The target is a YhcH/YjgK/YiaL family protein from Synergistota.

Target sequence: MIYDTIDNFIKELPKFLPRAAELSAFLAAAREKSFDELEGADFSPLDLRFGEYDTKPAEEIPFEAHKRYWDLQIVVEGEELIGYAPLESLSPKTPYDEENDVAFYEGEGQELKLARGLAILLAPWEGHRPGTSAGKTPRHVRKIVVKLPWRP

Starting minibinder: GKASFFRAPEVVVKDSGNGGLISITDIFIRVPSSVDVDKLVSKFKKKFKVLKAWQQPLDDDDDDFVLIELRVDASSLSDDDDDIRAILAEV

Predicted complex (target, then binder):
């Protein structure tokens, strides 16, 4: 897991990941462009998942993990908390869903802030709980998740 | 050599074994595919408290390199990267 600024990610991190050239171009654009401008641009062959939602209290959202992809999660507008835990510190809640590449877990983790200029890289089998807020008021969030192939 | 690395910022997590808090950092290492990865990882394990290690090819277009990811107890690392660079200079 790497939690850092986009500025620090751009410096060296893409060369350690699949699609290094495309990822570098996307991260450079993500520093400067709006969510709508990024959604309208072409970063092929990157697998970009554009999402928009209101945050929920942490007690309403389980931890999750994946098997087939890294997640690079970037909040472009608004802010959320993402809980992080090593998967071995969590208790299984659901079996692995092969179709959606996800399993859910229960437990506790460290709360990390995602907002413009911040990013988190999550390997498969790292527990994370996205889309929460510390307060009672929902926050509107526009987020991009880059799915990068993981090869055991 | 042609080795490079990225040392992530530390994060505090709950240790699954005893429920206490530990500080971890992940080190991403990019080495030529000719490098003996198991031997390299063993050198890191002798110097640092390595909790987990993974390896993989980067992608189909980069046959010359391998990614190594090390999860390290951050208390076993110094503030600078000199020990990491010294190990990688041997490859």
């Amino acid at each position: 897991m790497i939690y850092d600024t986009i500025d620090n990610f751009i410096k060296e991190l893409p060369k350690f990941l699949p699609r290094a050239a495309e990822l570098s171009a996307f991260l450079a654009a993500a520093r400067e462009k709006s969510f709508d401008e990024l959604e309208g641009a072409d970063f092929s062959p990157l697998d970009l998942r554009f999402g928009e939602y209101d945050t929920k209290p942490a007690e309403e959202i389980p931890f999750e993990a994946h098997k087939r992809y890294w997640d690079l999660q970037i909040v472009v507008e608004g802010e959320e908390l993402i809980g992080y835990a090593p998967l071995e510190s969590l208790s299984p809640k659901t079996p692995y869903d092969e179709e959606n590449d996800v399993a859910f877990y229960e437990g506790e983790g460290q709360e990390l802030k995602l907002a413009r200029g911040l990013a988190i890289l999550l390997a498969p089998w790292e527990g994370h709980r996205p889309g929460t807020s510390a307060g009672k008021t929902p926050r509107h969030v526009r987020k991009i998740v880059v799915k990068l192939p993981w090869r055991p | 050599g042609k080795a490079s690395f990225f040392r992530a910022p530390e994060v505090v997590v709950k240790d699954s074994g005893n429920g206490g808090l530990i500080s971890i950092t992940d080190i991403f290492i990019r080495v030529p595919s000719s490098v003996d990865v198991d031997k390299l990882v063993s050198k890191f394990k002798k110097k640092f408290k390595v909790l987990k290690a993974w390896q993989q090819p980067l992608d189909d277009d980069d046959d010359d390199f391998v990614l190594i990811e090390l999860r390290v107890d951050a208390s076993s690392l110094s503030d600078d990267d000199d020990d990491i660079r010294a190990i990688l200079a041997e490859v």

Every structure and every change in binding here comes from computation, not measurement.

The first step pairs F28Y with R30L. The binder's Phe28 rests on the target's Ile2, Phe16 and Leu121, while its Arg30 lies against Lys15 and Phe16 and hydrogen-bonds to the Lys15 backbone. Carrying both swaps, the binder forms a predicted interaction that roughly matches that of the starting design, which remains the baseline. Tyr28 touches Ile2 and Trp70 and bonds to the Met1 backbone, and Leu30 keeps only Phe16. Gains and losses may cancel.

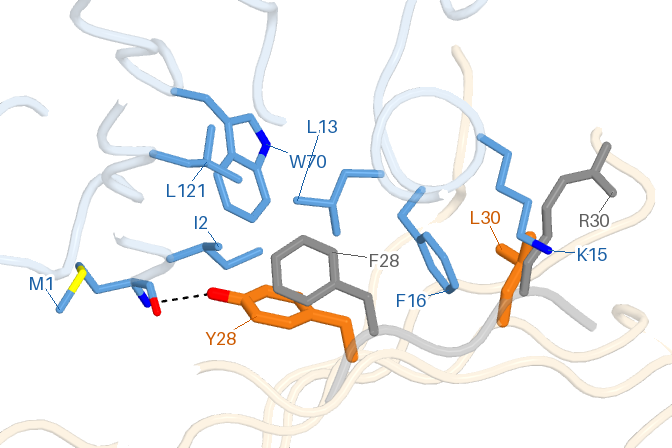
F28Y and R30L near target Met1, Ile2, Lys15 and Phe16, with old side chains gray, new ones orange and target residues blue. These views use one predicted model apiece and draw its polar contacts as dashes; the description keeps to bonds found in a majority of the models.

Next is D60E, in a binder loop where Asp60 has no lasting contact with the target. As a result of this swap, predicted affinity is neither gained nor lost, and the baseline stands. The longer glutamate reaches the target's Arg151, apparently to little effect.

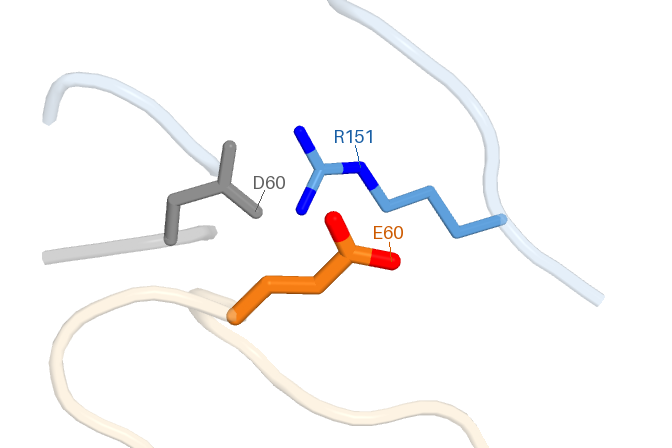
D60E beside target Arg151.

F28E replaces the ring in binder strand 3 that sits on the target's Ile2, Phe16 and Leu121. It is expected to lower affinity sharply, and is dropped. The variant has no reliable docked structure. Most likely, this greasy patch accepts an aromatic ring but cannot compensate a carboxylate for the water it would shed.

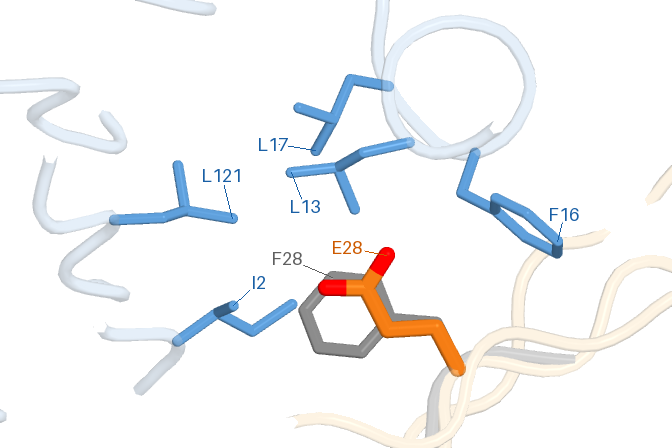
F28E laid onto the earlier design's pose, near target Ile2, Phe16 and Leu121.

R30L now comes with Q56L. Binder Arg30 contacts the target's Lys15 and Phe16, and Gln56, in strand 4, lies against Trp70 and Trp150 and bonds to the Arg151 backbone. Basically, the pair pushes predicted binding downward, so neither is kept. The complex is too uncertain to read contacts from. Since R30L is tolerated alongside F28Y, I suspect the loss of glutamine's hydrogen bonding, though this step cannot separate the two.

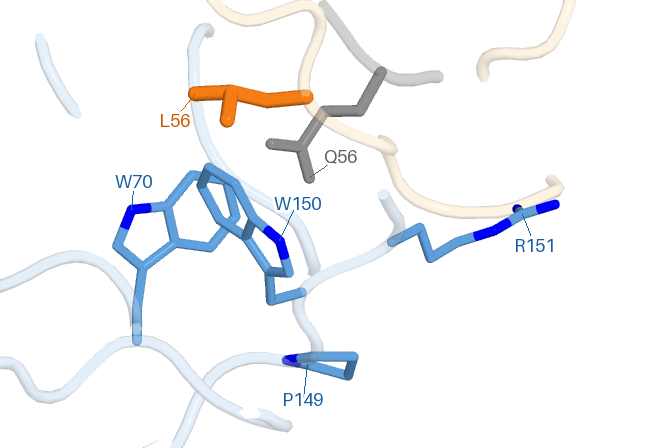
Q56L laid onto the earlier design's pose, near target Trp70, Trp150 and Arg151.

The following step combines Q56M and L67G. Binder Gln56 has those same partners, and Leu67, in strand 5, covers the target's Phe16 and Trp70. This variant likely binds more loosely than the baseline, going by the prediction, and is discarded. Again there is no trustworthy pose. Methionine lacks the amide, while glycine removes hydrophobic cover and can destabilize a strand, so either could be responsible.

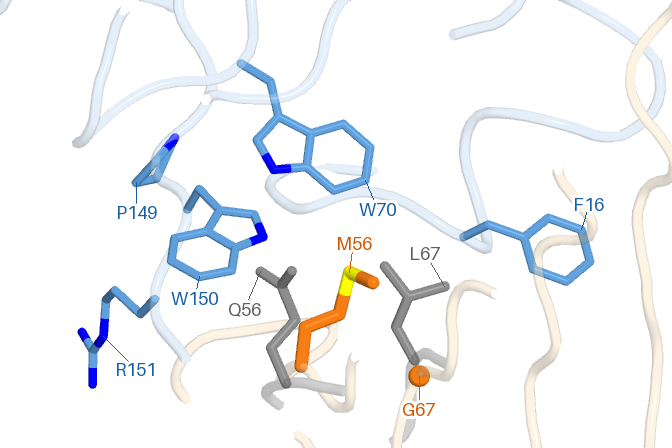
Q56M and L67G with target Phe16, Trp70, Trp150 and Arg151.

P9K changes a binder loop proline that leans on the target's Asp4. As far as predicted binding goes, it is highly beneficial, and it joins the baseline. Lys9 keeps that contact and adds a salt bridge to Asp4. The charge pairing may help, but so may freeing the loop from proline's backbone constraint.

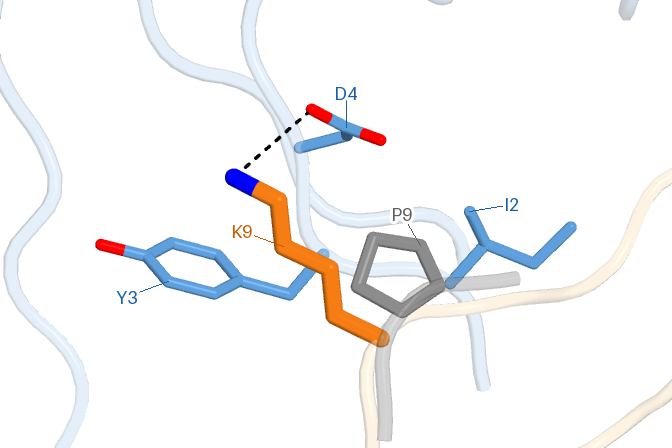
P9K beside target Ile2, Tyr3 and Asp4.

Then come F6Y and V11I. Phe6, in binder strand 1, touches the target's Ile2, Glu12, Leu13 and Phe16, and Val11, in strand 2, touches Met1, Tyr84 and Gln110. With both swaps, the modelled interaction is stronger than the baseline's, and both carry forward. The old contacts survive, Tyr6 adds Phe9 and a hydrogen bond to Asp4, and Ile11 extends to Leu112. Fuller packing is a plausible reason, but neither swap can be credited alone.

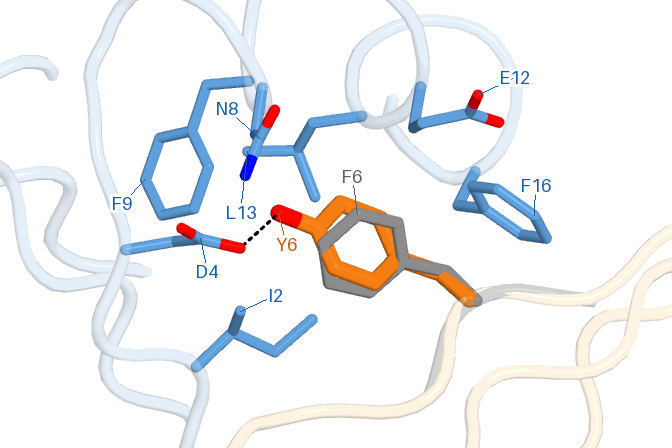
F6Y near target Ile2, Asp4, Phe9, Glu12, Leu13 and Phe16.

E69V sits in binder strand 5, where Glu69 lies against the target's Trp70 and, in the starting design, is close to the like-charged Glu126. The swap brings a large gain in computed affinity and enters the baseline. Val69 packs against Trp125, while binder Gln56 trades its bond to the Arg151 backbone for bonds to Trp70 and the Pro149 backbone. A small, strand-friendly hydrophobe probably suits these tryptophans much better than an acid with another acid nearby.

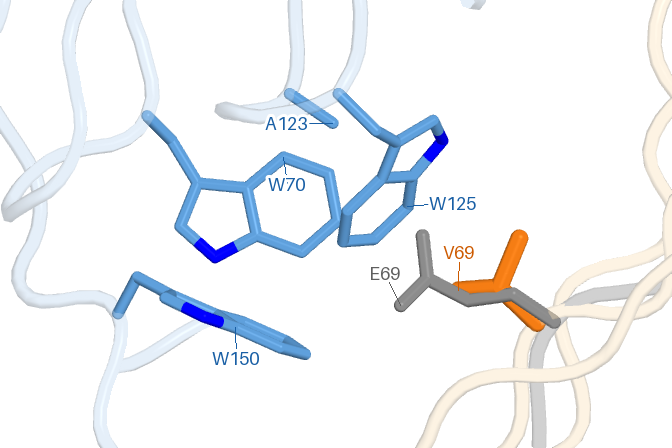
E69V among target Trp70, Ala123, Trp125 and Trp150.

D59V alters a binder loop aspartate that only grazes the target's Arg19. It is expected to leave affinity intact, and is not adopted. Val59 finds no stable partner, which suggests the position is peripheral.

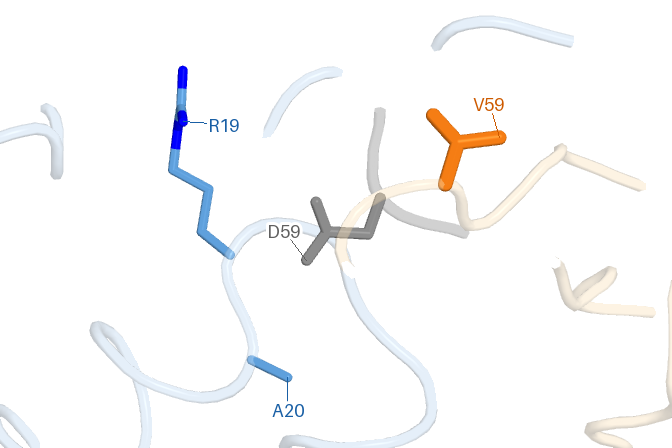
D59V near target Arg19 and Ala20.

Y6L and K9A go in together. Binder Tyr6 lies on the target's Ile2, Glu12 and Phe16 and hydrogen-bonds to Asp4, with which Lys9 forms its salt bridge. Basically, the pair moves predicted binding nowhere, so Tyr6 and Lys9 stay. Leu6 packs on Ile2, Leu13 and Phe16, and Ala9 just brushes Tyr3. The links to Asp4 vanish at no clear cost, so the gain from P9K may owe more to losing proline than to adding charge.

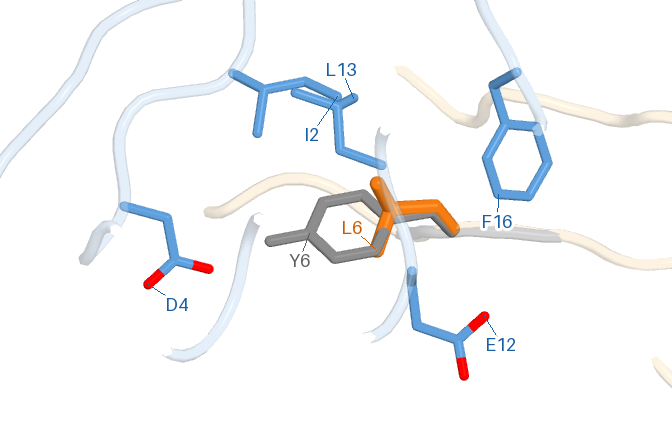
Y6L near target Ile2, Asp4, Leu13 and Phe16.

Q55F is in binder strand 4, where Gln55 hardly reaches the target's Trp150 and Pro152. The prediction puts this variant on par with the baseline, which is retained. Phe55 is just as marginal, so the ring presumably has little surface to bury.

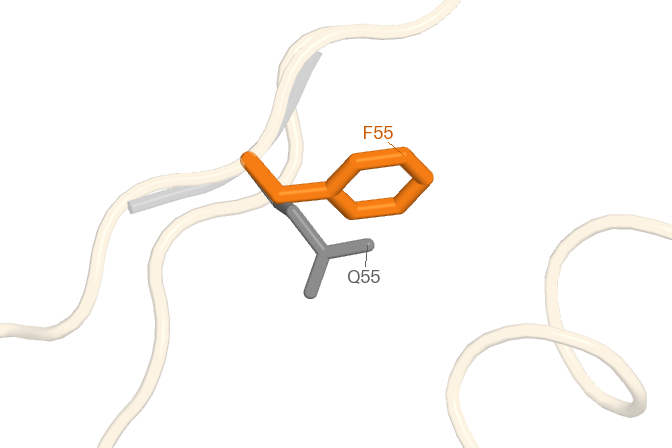
Q55F, with no target residue close enough to be drawn.

L58M changes a binder loop leucine resting on the target's Phe16 and Leu17. For predicted binding it is neutral, and Leu58 stays. Met58 shifts to Leu17 and Pro18, seemingly exchanging one hydrophobic contact for an equivalent one.

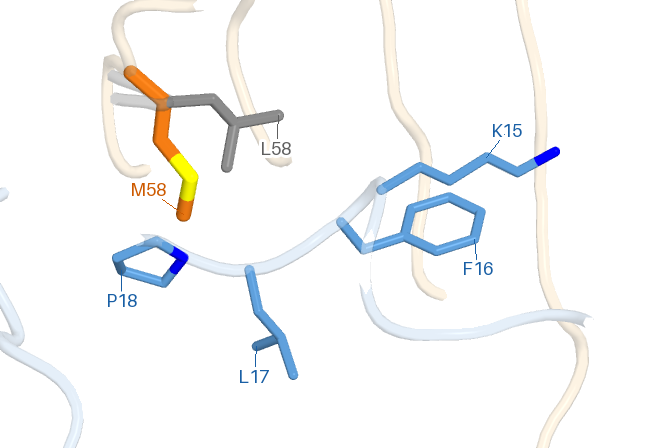
L58M beside target Phe16, Leu17 and Pro18.

S16A removes the hydroxyl from a binder loop serine that touches the target's Glu88 and Ser89. Carrying it, the binder forms a modelled interaction about as strong as before, and the baseline holds. Ala16 keeps only Glu88, so the hydroxyl and the Ser89 contact appear to matter little.

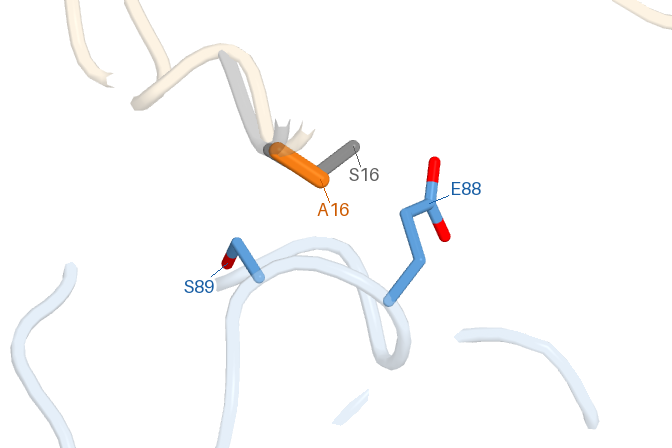
S16A beside target Glu88 and Ser89.

Q56Y replaces the binder glutamine that now hydrogen-bonds to the target's Trp70 and the Pro149 backbone while lying against Trp150. As a result, predicted affinity is lost, and Gln56 stays. Tyr56 packs on Trp70, Trp125 and Trp150, but the hydrogen bonds disappear and binder Val69 loses Trp125. This site seems to favor a slim polar side chain over bulk, which also fits the setbacks with leucine and methionine, although those came with other swaps.

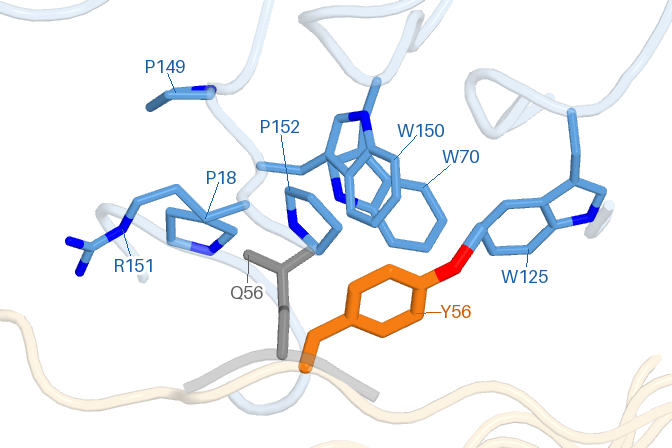
Q56Y among target Trp70, Trp125, Pro149 and Trp150.

Y6L returns on its own, removing the binder tyrosine that contacts the target's Ile2, Glu12 and Phe16 and bonds to Asp4. It is expected to leave affinity about where it is, and is not taken up. Leu6 keeps the packing and adds Leu13, without the hydrogen bond. Hydrophobic cover therefore looks sufficient here, which hints that V11I may have contributed to the earlier joint gain.

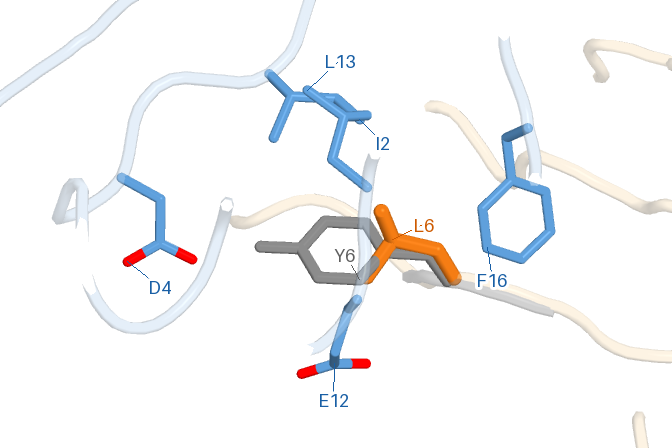
Y6L near target Ile2, Asp4, Glu12, Leu13 and Phe16.

V12Q is in binder strand 2, where Val12 makes only glancing contact with the target's Gln110. Basically, predicted binding does not budge, and neither does the baseline. Gln12 is equally remote, so this side chain probably contributes little.

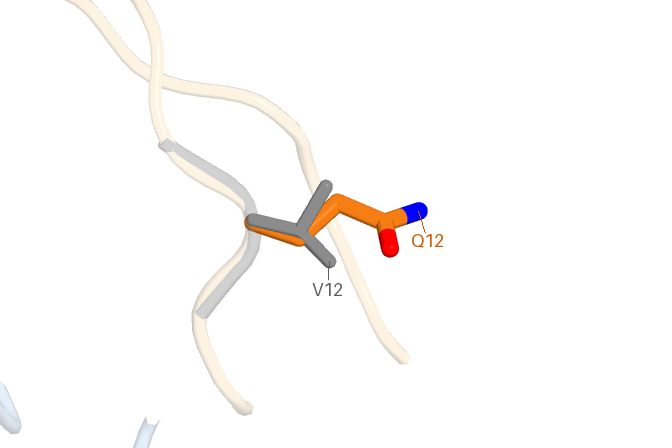
V12Q, with no target residue near enough to be drawn.

K9R exchanges the binder lysine paired with the target's Asp4 for another base. The variant is computed to bind about as tightly as the baseline, so Lys9 remains. Arg9 keeps the salt bridge and also packs against Asp4. With lysine, arginine and, alongside Y6L, alanine all faring alike, the position looks permissive once proline is gone.

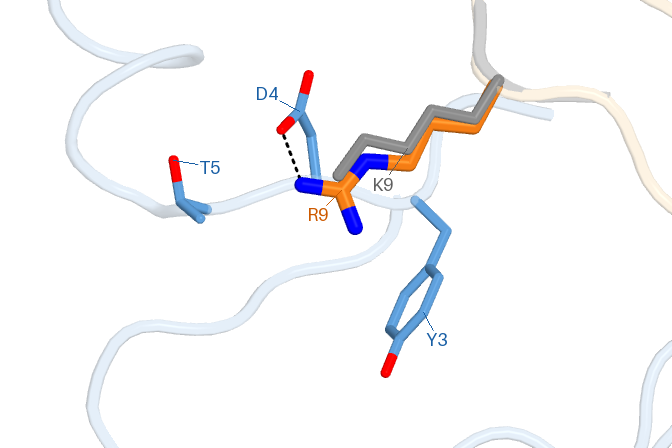
K9R beside target Tyr3, Asp4 and Thr5.

The best design overall carries F6Y, P9K, V11I and E69V. It is predicted to bind far better than the starting design, with a confidently modelled interface.

Final sequence: GKASFYRAKEIVVKDSGNGGLISITDIFIRVPSSVDVDKLVSKFKKKFKVLKAWQQPLDDDDDDFVLIVLRVDASSLSDDDDDIRAILAEV

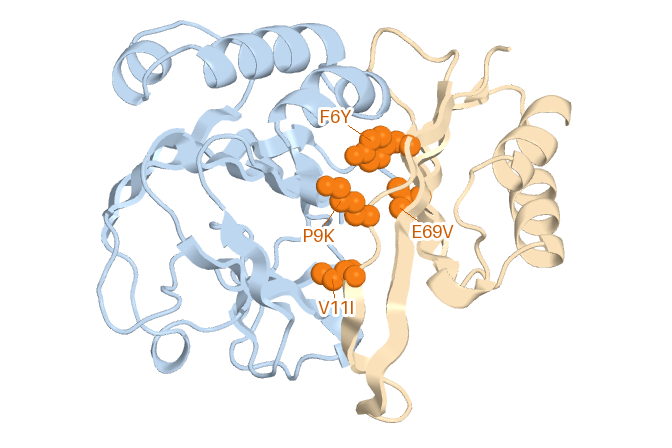
The whole final complex, with the target pale blue, the binder pale orange and side chains that differ from the start as orange spheres.

The predictions favor a binder that covers the target's hydrophobic patch around Ile2, Phe16, Trp70 and Leu121. That means an aromatic ring at binder position 28, supported by hydrophobic side chains at 6, 58 and probably 67, with isoleucine at 11 reaching toward Met1 and Leu112. Near the target's tryptophans, they favor valine at 69 against Trp125 and glutamine at 56, hydrogen-bonding to Trp70 and the Pro149 backbone. Position 9 does well with lysine or arginine, though the salt bridge to Asp4 appears optional. The final model also pairs binder Lys52 with target Glu88 and binder Arg71 with target Glu126, but no step tests either.

The things to avoid are glutamate at binder positions 28 and 69, proline at 9, and bulky or purely hydrophobic replacements at 56. Glycine at 67 is suspect too. The swaps tried at 12, 16, 55, 59 and 60 make little difference to predicted binding.